# Reshaping an antibody against a putative GAF sensor protein

We start with an antibody Fv whose heavy chain (HC) and light chain (LC) sit side by side on a putative GAF sensor protein from Actinoplanes, possibly a single domain of it. Every structure and effect here is a prediction, with no binding measurement behind it.

Target: MINNQQSTTLAAPERMRVLASIDFDNLDLRTALNRITARTAERTGLPISLATLVFNTSQMTVGATGLDDTWIAAADGTPVEWSFCANMITTGRPYVIPDAHHSEQATNPLVTIDGIGSYAGVPLTVGGQIVGAHCILGTQAHQFTPEQLAELACAAQEITALLQEFSDLD

Starting design: VH: EVQLVQSGAEVKKPGASVKVSCKASGFTSILGSIHWVRQRPGQGLEWIGWIGIGDGYTMFDPKFQGKARITVDASISTAYLELSRLRSDDTAVYYCSRSNGEYWGQGTLVTVSS VL: AVVMTQTPLSLPVTLGQPASISCKSSQSLLDNKFKPFFNWFQQRPGQSPKRLIYLISRRASGVPDRFSGSGSGTDFTLKISRVEAEDLGVYYCWQAYGGLITFGQGTKLEIK

Folding the sequences together gives this model.
Amino acid sequence: MINNQQSTTLAAPERMRVLASIDFDNLDLRTALNRITARTAERTGLPISLATLVFNTSQMTVGATGLDDTWIAAADGTPVEWSFCANMITTGRPYVIPDAHHSEQATNPLVTIDGIGSYAGVPLTVGGQIVGAHCILGTQAHQFTPEQLAELACAAQEITALLQEFSDLD
Amino acid sequence: EVQLVQSGAEVKKPGASVKVSCKASGFTSILGSIHWVRQRPGQGLEWIGWIGIGDGYTMFDPKFQGKARITVDASISTAYLELSRLRSDDTAVYYCSRSNGEYWGQGTLVTVSS
Amino acid sequence: AVVMTQTPLSLPVTLGQPASISCKSSQSLLDNKFKPFFNWFQQRPGQSPKRLIYLISRRASGVPDRFSGSGSGTDFTLKISRVEAEDLGVYYCWQAYGGLITFGQGTKLEIK
């Protein structure tokens, strides 16, 4: 679900420079991000939680809970065209889909093949650029509570601090 | 061990119904859908429909709409395909598949003859 | 509805030689909403299908590197760099678009 305006925003030089500055393959970073996604999933009661970086052509999953035995885990991400998280790169606002089958995501392969039924995500901002998202996902339609969204936002601040720590930005 | 195990072969008369089961074992993720596919004798693969494991949402190829019903019983990790008003050209091997075709059941032969 | 057309439907081969199978979609798979999920499957006689390639070009686990996939738009290709006896069987393309699944008709790979 990527149009020309979104594609230009995803490829913006300053955003891509910030993404390139993050040491996203660092094992200590990945371990710390996985700890946070596990905590987010536990505290919100959702089965899946991710920390993602959204590049111009792909979404990379740099922290994940609940994706064992999936092609997404094996591929370490998805094409950007299927990314729920990419919607936040343009808007800078949370993205919430309580019922994926009755939404703009209804024909997304992540919904029709992989069985995602609901999504809530908040943007991750590093160096003034939105680089990705922290999210929770379910396999059923779900009305996200203010408490769940607040936990997501709080965890996102912690993730942002880690991404900055593992970056070479001035 | 991750696997899909289907129920045994069925012989039915025209006009009857059949219910084929597909039991999933060894999966740790709750993501996924179970797809049903048939293969008539000497023919290629035909997609029937799928069911979301988590919410029971279904979608069907139009030619099976109203003929096929797909359900899941999450408590025993089993999906079902039910076909009604069977005809002789429904004679086929019926497969279940999961994880974007990574896993397939062994197939269930349904024979419809008078 | 999307129709997937495979060519050839029968492909006689000599062991050790390359093989190429084409799959063409009746509708562009890079249309305005979502990149389609596109796979190749192999079915040996009397067996269930086995996934070879997913996401157009990624080899499934355990699939030898002599298999490769490519394509975009409406045109997709499966290549086998050196055919071995275990490769004989029927090959299907498969795609997910708009919530529906479509298989190609199949290509039978057989010894000359």
């Amino acid at each position: 679900m990527i149009n020309n305006q979104q594609s230009t925003t995803l490829a913006a030089p300053e955003r891509m420079r910030v993404l390139a500055s993050i040491d996203f393959d660092n094992l200590d970073l990945r371990t710390a991000l996985n700890r946070i996604t596990a905590r987010t999933a536990e505290r919100t009661g959702l089965p899946i939680s991710l920390a993602t970086l959204v590049f111009n052509t792909s979404q990379m999953t740099v922290g994940a809970t609940g994706l064992d035995d999936t092609w997404i885990a094996a591929a370490d991400g998805t094409p950007v065209e299927w990314s729920f998280c990419a919607n936040m790169i343009t808007t800078g606002r949370p993205y919430v889909i309580p019922d994926a089958h009755h939404s703009e995501q209804a024909t997304n392969p992540l919904v029709t093949i992989d069985g995602i039924g609901s999504y809530a995500g908040v943007p991750l901002t590093v160096g003034g650029q939105i680089v990705g998202a922290h999210c929770i996902l379910g396999t059923q339609a779900h009305q996200f509570t203010p408490e769940q969204l607040a936990e997501l936002a709080c965890a996102a601040q912690e993730i942002t601090a880690l991404l900055q720590e593992f970056s070479d930005l001035d | 061990e991750v696997q899909l195990v289907q129920s045994g072969a069925e012989v039915k008369k025209p006009g009857a119904s059949v219910k084929v089961s597909c039991k999933a074992s060894g999966f740790t993720s709750i993501l996924g859908s179970i797809h049903w596919v048939r293969q008539r004798p000497g023919q290629g693969l035909e997609w029937i429909g799928w069911i979301g494991i988590g919410d029971g949402y279904t979608m069907f190829d139009p030619k099976f709409q109203g003929k096929a019903r797909i359900t899941v019983d999450a408590s025993i990790s089993t999906a079902y395909l039910e076909l009604s008003r069977l005809r002789s050209d429904d004679t086929a091997v019926y497969y279940c598949s999961r994880s974007n075709g990574e896993y397939w059941g062994q197939g269930t032969l349904v024979t419809v003859s008078s | 509805a999307v129709v997937m057309t495979q060519t050839p439907l029968s492909l006689p081969v000599t062991l050790g030689q390359p093989a190429s199978i084409s799959c063409k979609s009746s509708q562009s798979l890079l249309d305005n909403k979502f990149k389609p999920f596109f796979n190749w499957f192999q079915q040996r006689p009397g067996q269930s299908p086995k996934r070879l390639i997913y996401l157009i070009s990624r080899r499934a686990s355990g699939v030898p590197d002599r298999f490769s996939g490519s394509g975009s738009g409406t045109d997709f290709t499966l290549k086998i760099s050196r055919v071995e006896a275990e490769d004989l069987g029927v090959y299907y393309c498969w795609q997910a678009y708009g919530g529906l699944i479509t298989f190609g008709q199949g290509t039978k790979l057989e010894i000359k």

Numbering runs sequentially along each chain. Antibody residues carry HC or LC, and unprefixed residues belong to the target.

CDR-H1 lies against P47, I48 and T70 and hydrogen-bonds to D69 and D114, while CDR-H2 reaches H101 and Q140. The light chain covers W71 and W82, and both chains meet at I113. Each new design modifies the baseline, our best design so far.

## HC G26→Y and HC L31→Q

With HC G26→Y and HC L31→Q, the modelled interaction gets much weaker, and we keep the baseline. In CDR-H1, HC G26 only grazes D69, while HC L31 rests against I48, T70 and I116. Polar glutamine may suit that largely hydrophobic patch poorly, but no reliable pose emerges, and either substitution could be responsible.

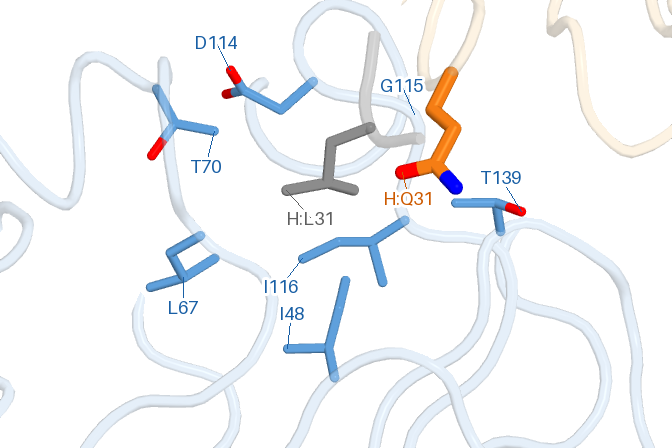
HC L31→Q laid onto the earlier pose near I48, T70 and I116, with the old side chain gray, the new one orange and target residues blue. Throughout, dashed lines are the polar contacts of just the one model drawn; the description keeps to bonds found in a majority of the models.

## HC H35→L, LC R58→K and LC I101→P

Combining HC H35→L, LC R58→K and LC I101→P weakens the modelled interaction sharply, so all are dropped. Originally HC H35 brushes I113, LC R58 leans on A75, and LC I101 has no steady partner. Proline might distort CDR-L3, but without a dependable pose we cannot assign a cause.

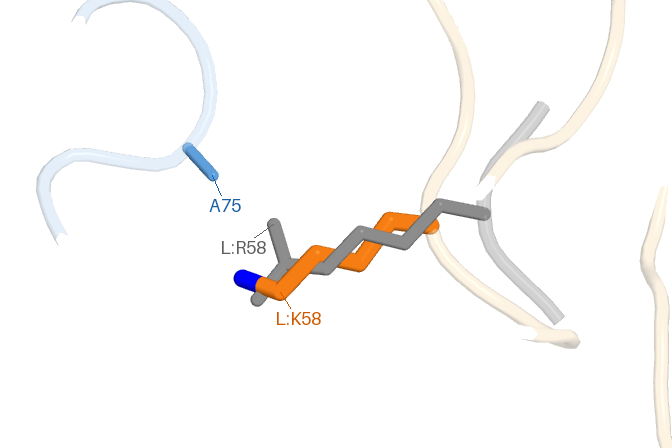
LC R58→K beside A75.

## HC G54→D

HC G54→D alone makes the modelled interaction much weaker and is set aside. This CDR-H2 glycine hydrogen-bonds to Q140 through its backbone; with aspartate, the complex cannot be placed confidently. The loop may need the small size or backbone freedom of glycine.

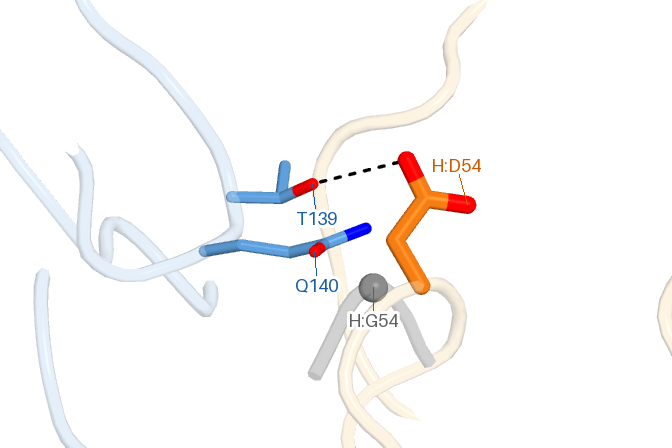
HC G54→D near T139 and Q140.

## HC W50→Y

With HC W50→Y, the modelled interaction gets much stronger, giving us a new baseline. Tryptophan in this CDR-H2 position touches H101 and T112, whereas tyrosine keeps only T112. The contacts don't explain the gain, though a smaller ring may let the loop settle more comfortably.

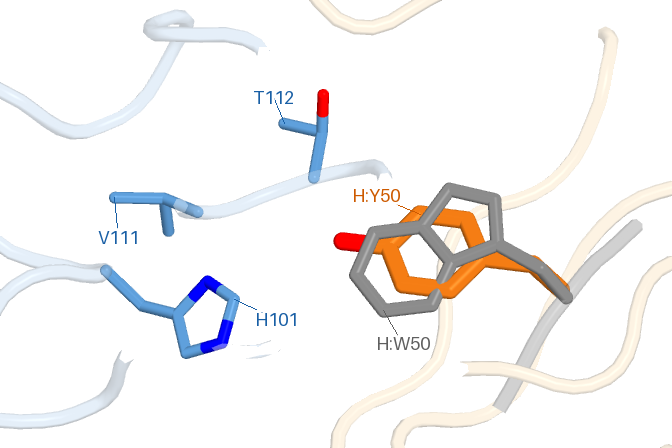
HC W50→Y with H101, V111 and T112.

## HC Y57→K

Next, HC Y57→K leaves the modelled interaction far weaker, and the baseline stands. The CDR-H2 tyrosine lies against H101, and the lysine design has no trustworthy pose. In this version of the loop, a flexible, charged chain apparently cannot replace the ring.

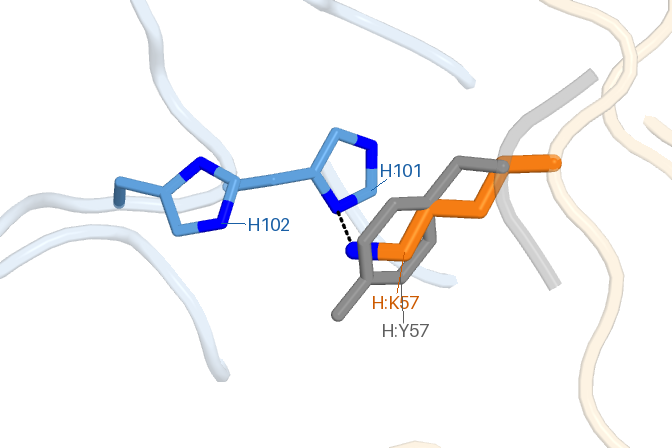
HC Y57→K near H101 and H102.

## HC D55→S

The modelled interaction weakens greatly with HC D55→S, which we leave behind. In CDR-H2, aspartate hydrogen-bonds to H101 and touches Q140; serine instead forms a backbone-to-backbone bond with T139. More distant contacts with T70, W71 and A75 also disappear, suggesting that the whole Fv shifts.

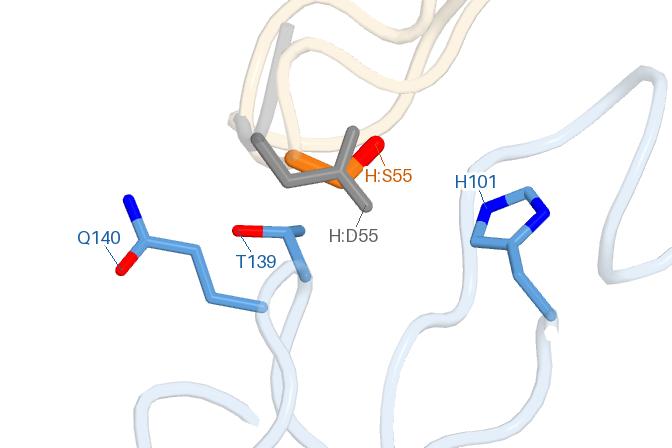
HC D55→S among H101, T139 and Q140.

## HC G52→L and HC D55→S

Pairing HC G52→L with HC D55→S leaves the modelled interaction about the same, so the baseline stays. Leucine reaches I113 and G115, where glycine had no steady contact, while serine merely skims T139 and Q140. Some contacts with T112, I113 and W71 are lost elsewhere. Still, the added hydrophobic surface seems to offset the cost of serine alone.

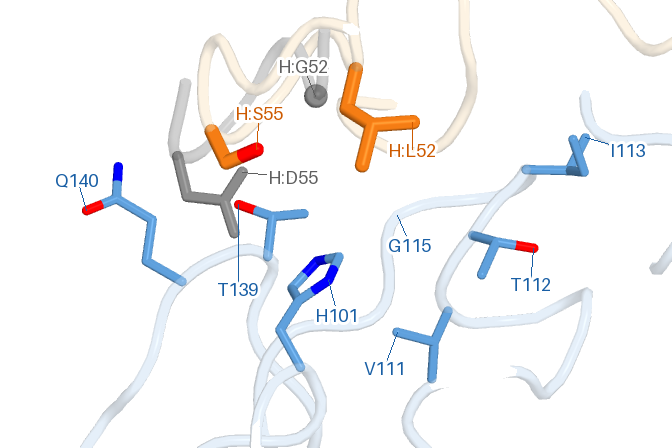
HC G52→L and HC D55→S with H101, I113, G115, T139 and Q140.

## HC G52→L, HC D55→S and HC Y57→K

With HC G52→L, HC D55→S and HC Y57→K together, the modelled interaction gets stronger, and all three enter the baseline. Leucine again meets I113 and G115, serine gives up the aspartate's bond to H101, and lysine takes over the tyrosine's contact with H101. HC Y50 moves from T112 to I113, and LC R58 bonds to the A75 backbone.

Only lysine separates this design from the previous one. So a substitution that hurts alone helps here, presumably because its neighbours have changed.

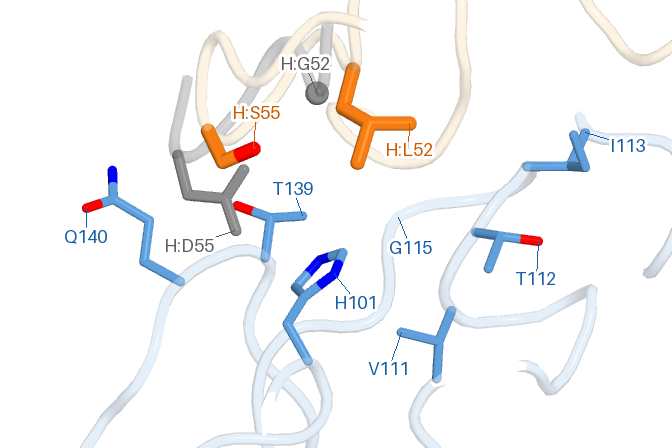
HC G52→L and HC D55→S near H101, T112, I113, G115 and Q140.

## HC K57→Y and LC K35→G

HC K57→Y with LC K35→G gives a much weaker modelled interaction, and neither is kept. Tyrosine still touches H101. In CDR-L1, however, lysine lies along P79, E81 and W82 and bonds to W82 through its backbone, while glycine holds none of these. Since the same heavy chain fared only moderately below this baseline, losing that long side chain probably adds to the damage.

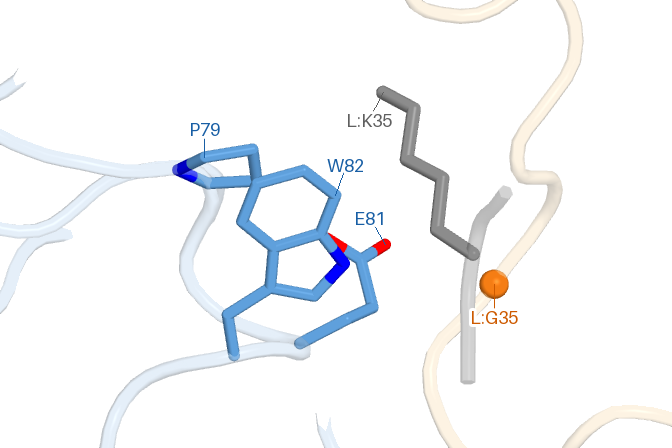
LC K35→G beside P79, E81 and W82.

## HC S33→W and HC G54→V

Introducing HC S33→W and HC G54→V makes the modelled interaction far weaker; the baseline holds. The original residues hydrogen-bond to the I113 backbone and to Q140, respectively. Both replacements add bulk at close quarters, so crowding is plausible, but there is no reliable pose to check.

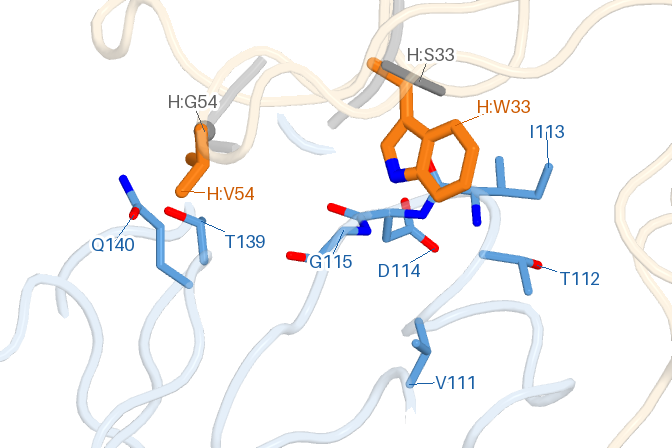
HC S33→W and HC G54→V laid onto the earlier pose near I113, T139 and Q140.

## HC I30→V, HC S33→D and LC F37→V

The modelled interaction gets much weaker with HC I30→V, HC S33→D and LC F37→V, and we discard them. HC V30 preserves the contacts with P47 and T139, while LC V37 keeps W82 and P109 but loses W71. HC D33 touches I113 without serine's hydrogen bond. A charge against that hydrophobic residue could be costly, though its effect is not isolated.

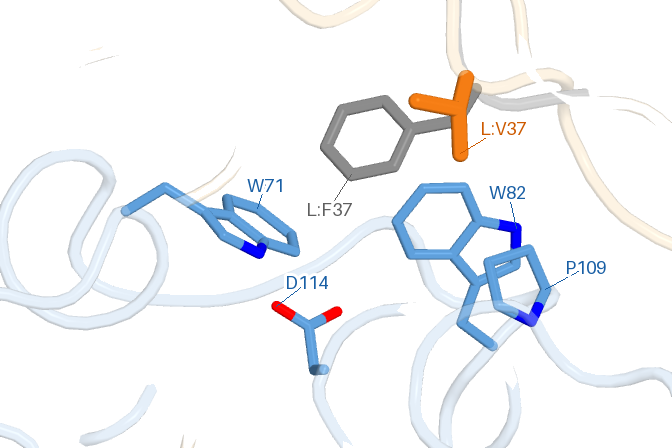
LC F37→V with W71, W82 and P109.

## LC A96→M

LC A96→M weakens the modelled interaction greatly and is not retained. This CDR-L3 alanine touches I113, and methionine reaches P109 as well. HC H35 and LC W94 gain contact with I113, while HC Y50 loses it. Extra contacts need not help: the longer chain may disturb an already snug fit.

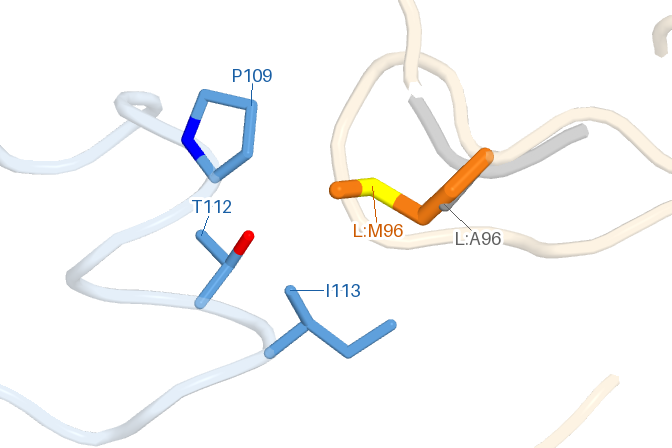
LC A96→M near P109, T112 and I113.

## HC G54→A

Under HC G54→A, the modelled interaction gets weaker, so glycine stays. Alanine preserves the backbone bond to Q140 and adds contact with T139, while LC Y54 loses A75. Even a methyl group carries a cost, consistent with a loop that prefers glycine's freedom.

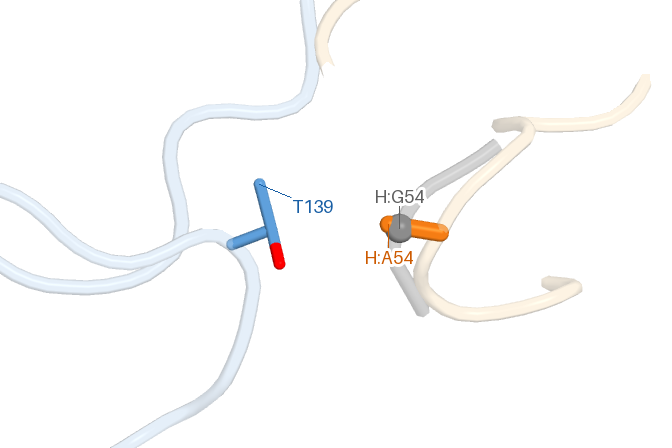
HC G54→A beside T139.

## HC L52→G, HC K57→Y and LC F37→V

With HC L52→G, HC K57→Y and LC F37→V, the modelled interaction is essentially unchanged, as is the baseline. Glycine gives up I113 and G115, tyrosine touches H102 as well as H101, and valine trades W71 for I113. HC S55 bonds to T139, while CDR-H1 loses bonds to G66 and D69.

This heavy chain fared poorly earlier alongside LC F37, so valine appears to help in this setting.

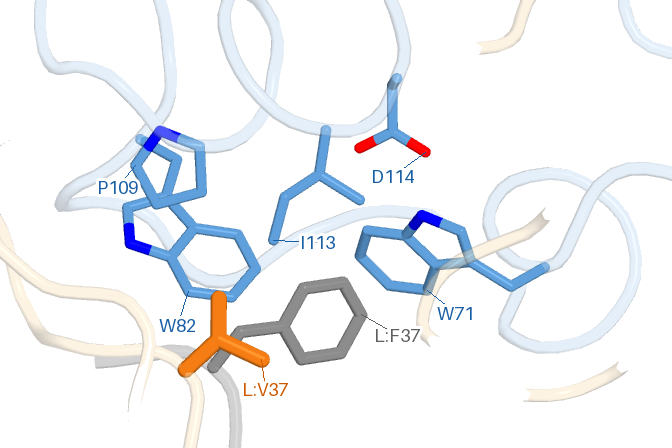
LC F37→V among W71, W82, P109 and I113.

## HC S29→H, HC K57→Y and LC R58→W

Together, HC S29→H, HC K57→Y and LC R58→W make the modelled interaction much weaker, and none carries forward. Histidine exchanges serine's bond to the G66 backbone for contact with D69 and T70. Tyrosine stays on H101, while tryptophan loses arginine's bond to A75 and finds no steady partner. Those lost bonds may matter, but we cannot separate the effects.

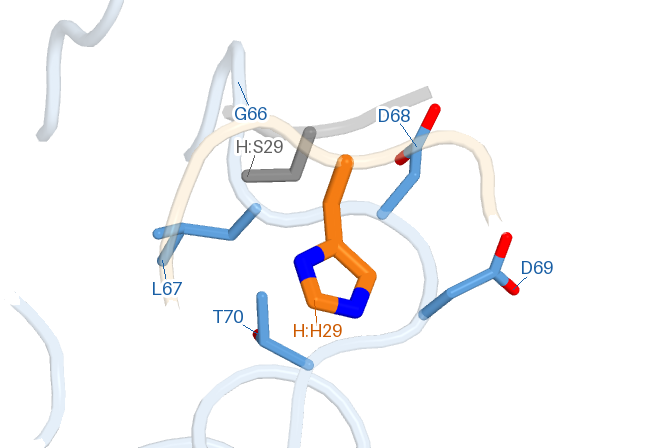
HC S29→H near G66, D69 and T70.

## HC S33→R, LC N32→D and LC F37→I

A far weaker modelled interaction follows HC S33→R, LC N32→D and LC F37→I, so we keep the baseline. Beforehand, serine bonds to I113, asparagine grazes T107, and phenylalanine meets W71, W82 and P109. Arginine may be too large beside I113, although the lack of a credible pose leaves this open.

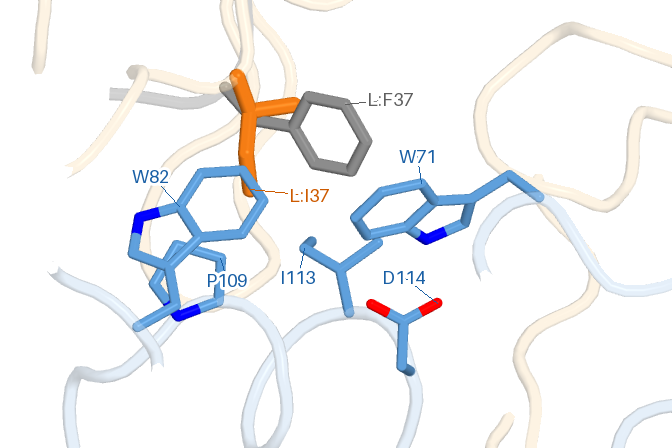
LC F37→I laid onto the earlier pose near W71, W82 and P109.

## HC S33→A and LC G99→T

With HC S33→A and LC G99→T, the modelled interaction gets stronger, and both join the baseline. Alanine gives up serine's bond and only brushes I113; threonine in CDR-L3, like glycine before it, hardly reaches T112. Elsewhere, HC L31 regains T70, HC Y50 returns to T112 and LC Y54 meets W71, while contacts with G66 and I116 go. The gain may reflect a subtle reseating, and neither substitution can take sole credit.

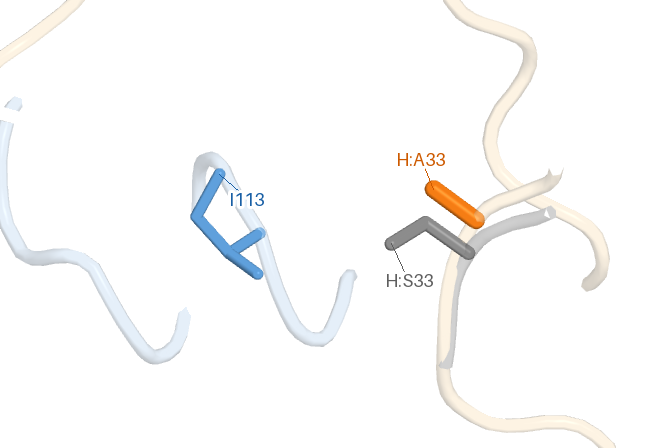
HC S33→A beside I113.

## What the predictions favor

That design is the best overall, with a confidently modelled interface and a predicted interaction much stronger than at the start. It carries HC S33→A, HC W50→Y, HC G52→L, HC D55→S, HC Y57→K and LC G99→T.

Final design: VH: EVQLVQSGAEVKKPGASVKVSCKASGFTSILGAIHWVRQRPGQGLEWIGYILIGSGKTMFDPKFQGKARITVDASISTAYLELSRLRSDDTAVYYCSRSNGEYWGQGTLVTVSS VL: AVVMTQTPLSLPVTLGQPASISCKSSQSLLDNKFKPFFNWFQQRPGQSPKRLIYLISRRASGVPDRFSGSGSGTDFTLKISRVEAEDLGVYYCWQAYGTLITFGQGTKLEIK

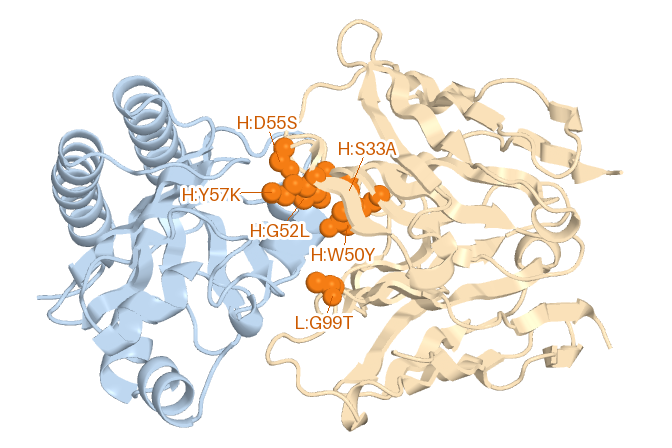
The whole final complex, with the target pale blue, the antibody pale orange and side chains that differ from the start as orange spheres.

The predictions favor hydrophobic cover for the target's W71, W82 and P109, supplied by LC F34, LC F37 and LC L55, with the long LC K35 along E81 and W82. Valine can serve at LC position 37 in some settings. On the other side, HC I30 and HC L31 cover P47 and I48, while HC T28 and the HC G32 backbone hydrogen-bond to D69 and D114.

Around T112 and I113, fit seems to count for more than bulk. The clearest gain comes from HC Y50, which ends up bonded to the T112 backbone. HC L52, HC S55 and HC K57, spanning G115 to H101, are favored as a set.

The predictions also favor keeping HC G54 as glycine, and HC A33 and LC A96 small. They argue against lengthening LC A96, stripping the side chain from LC K35, or introducing HC S55 or HC K57 alone. Large or charged residues at HC position 33 also look risky, though they appear only alongside other substitutions.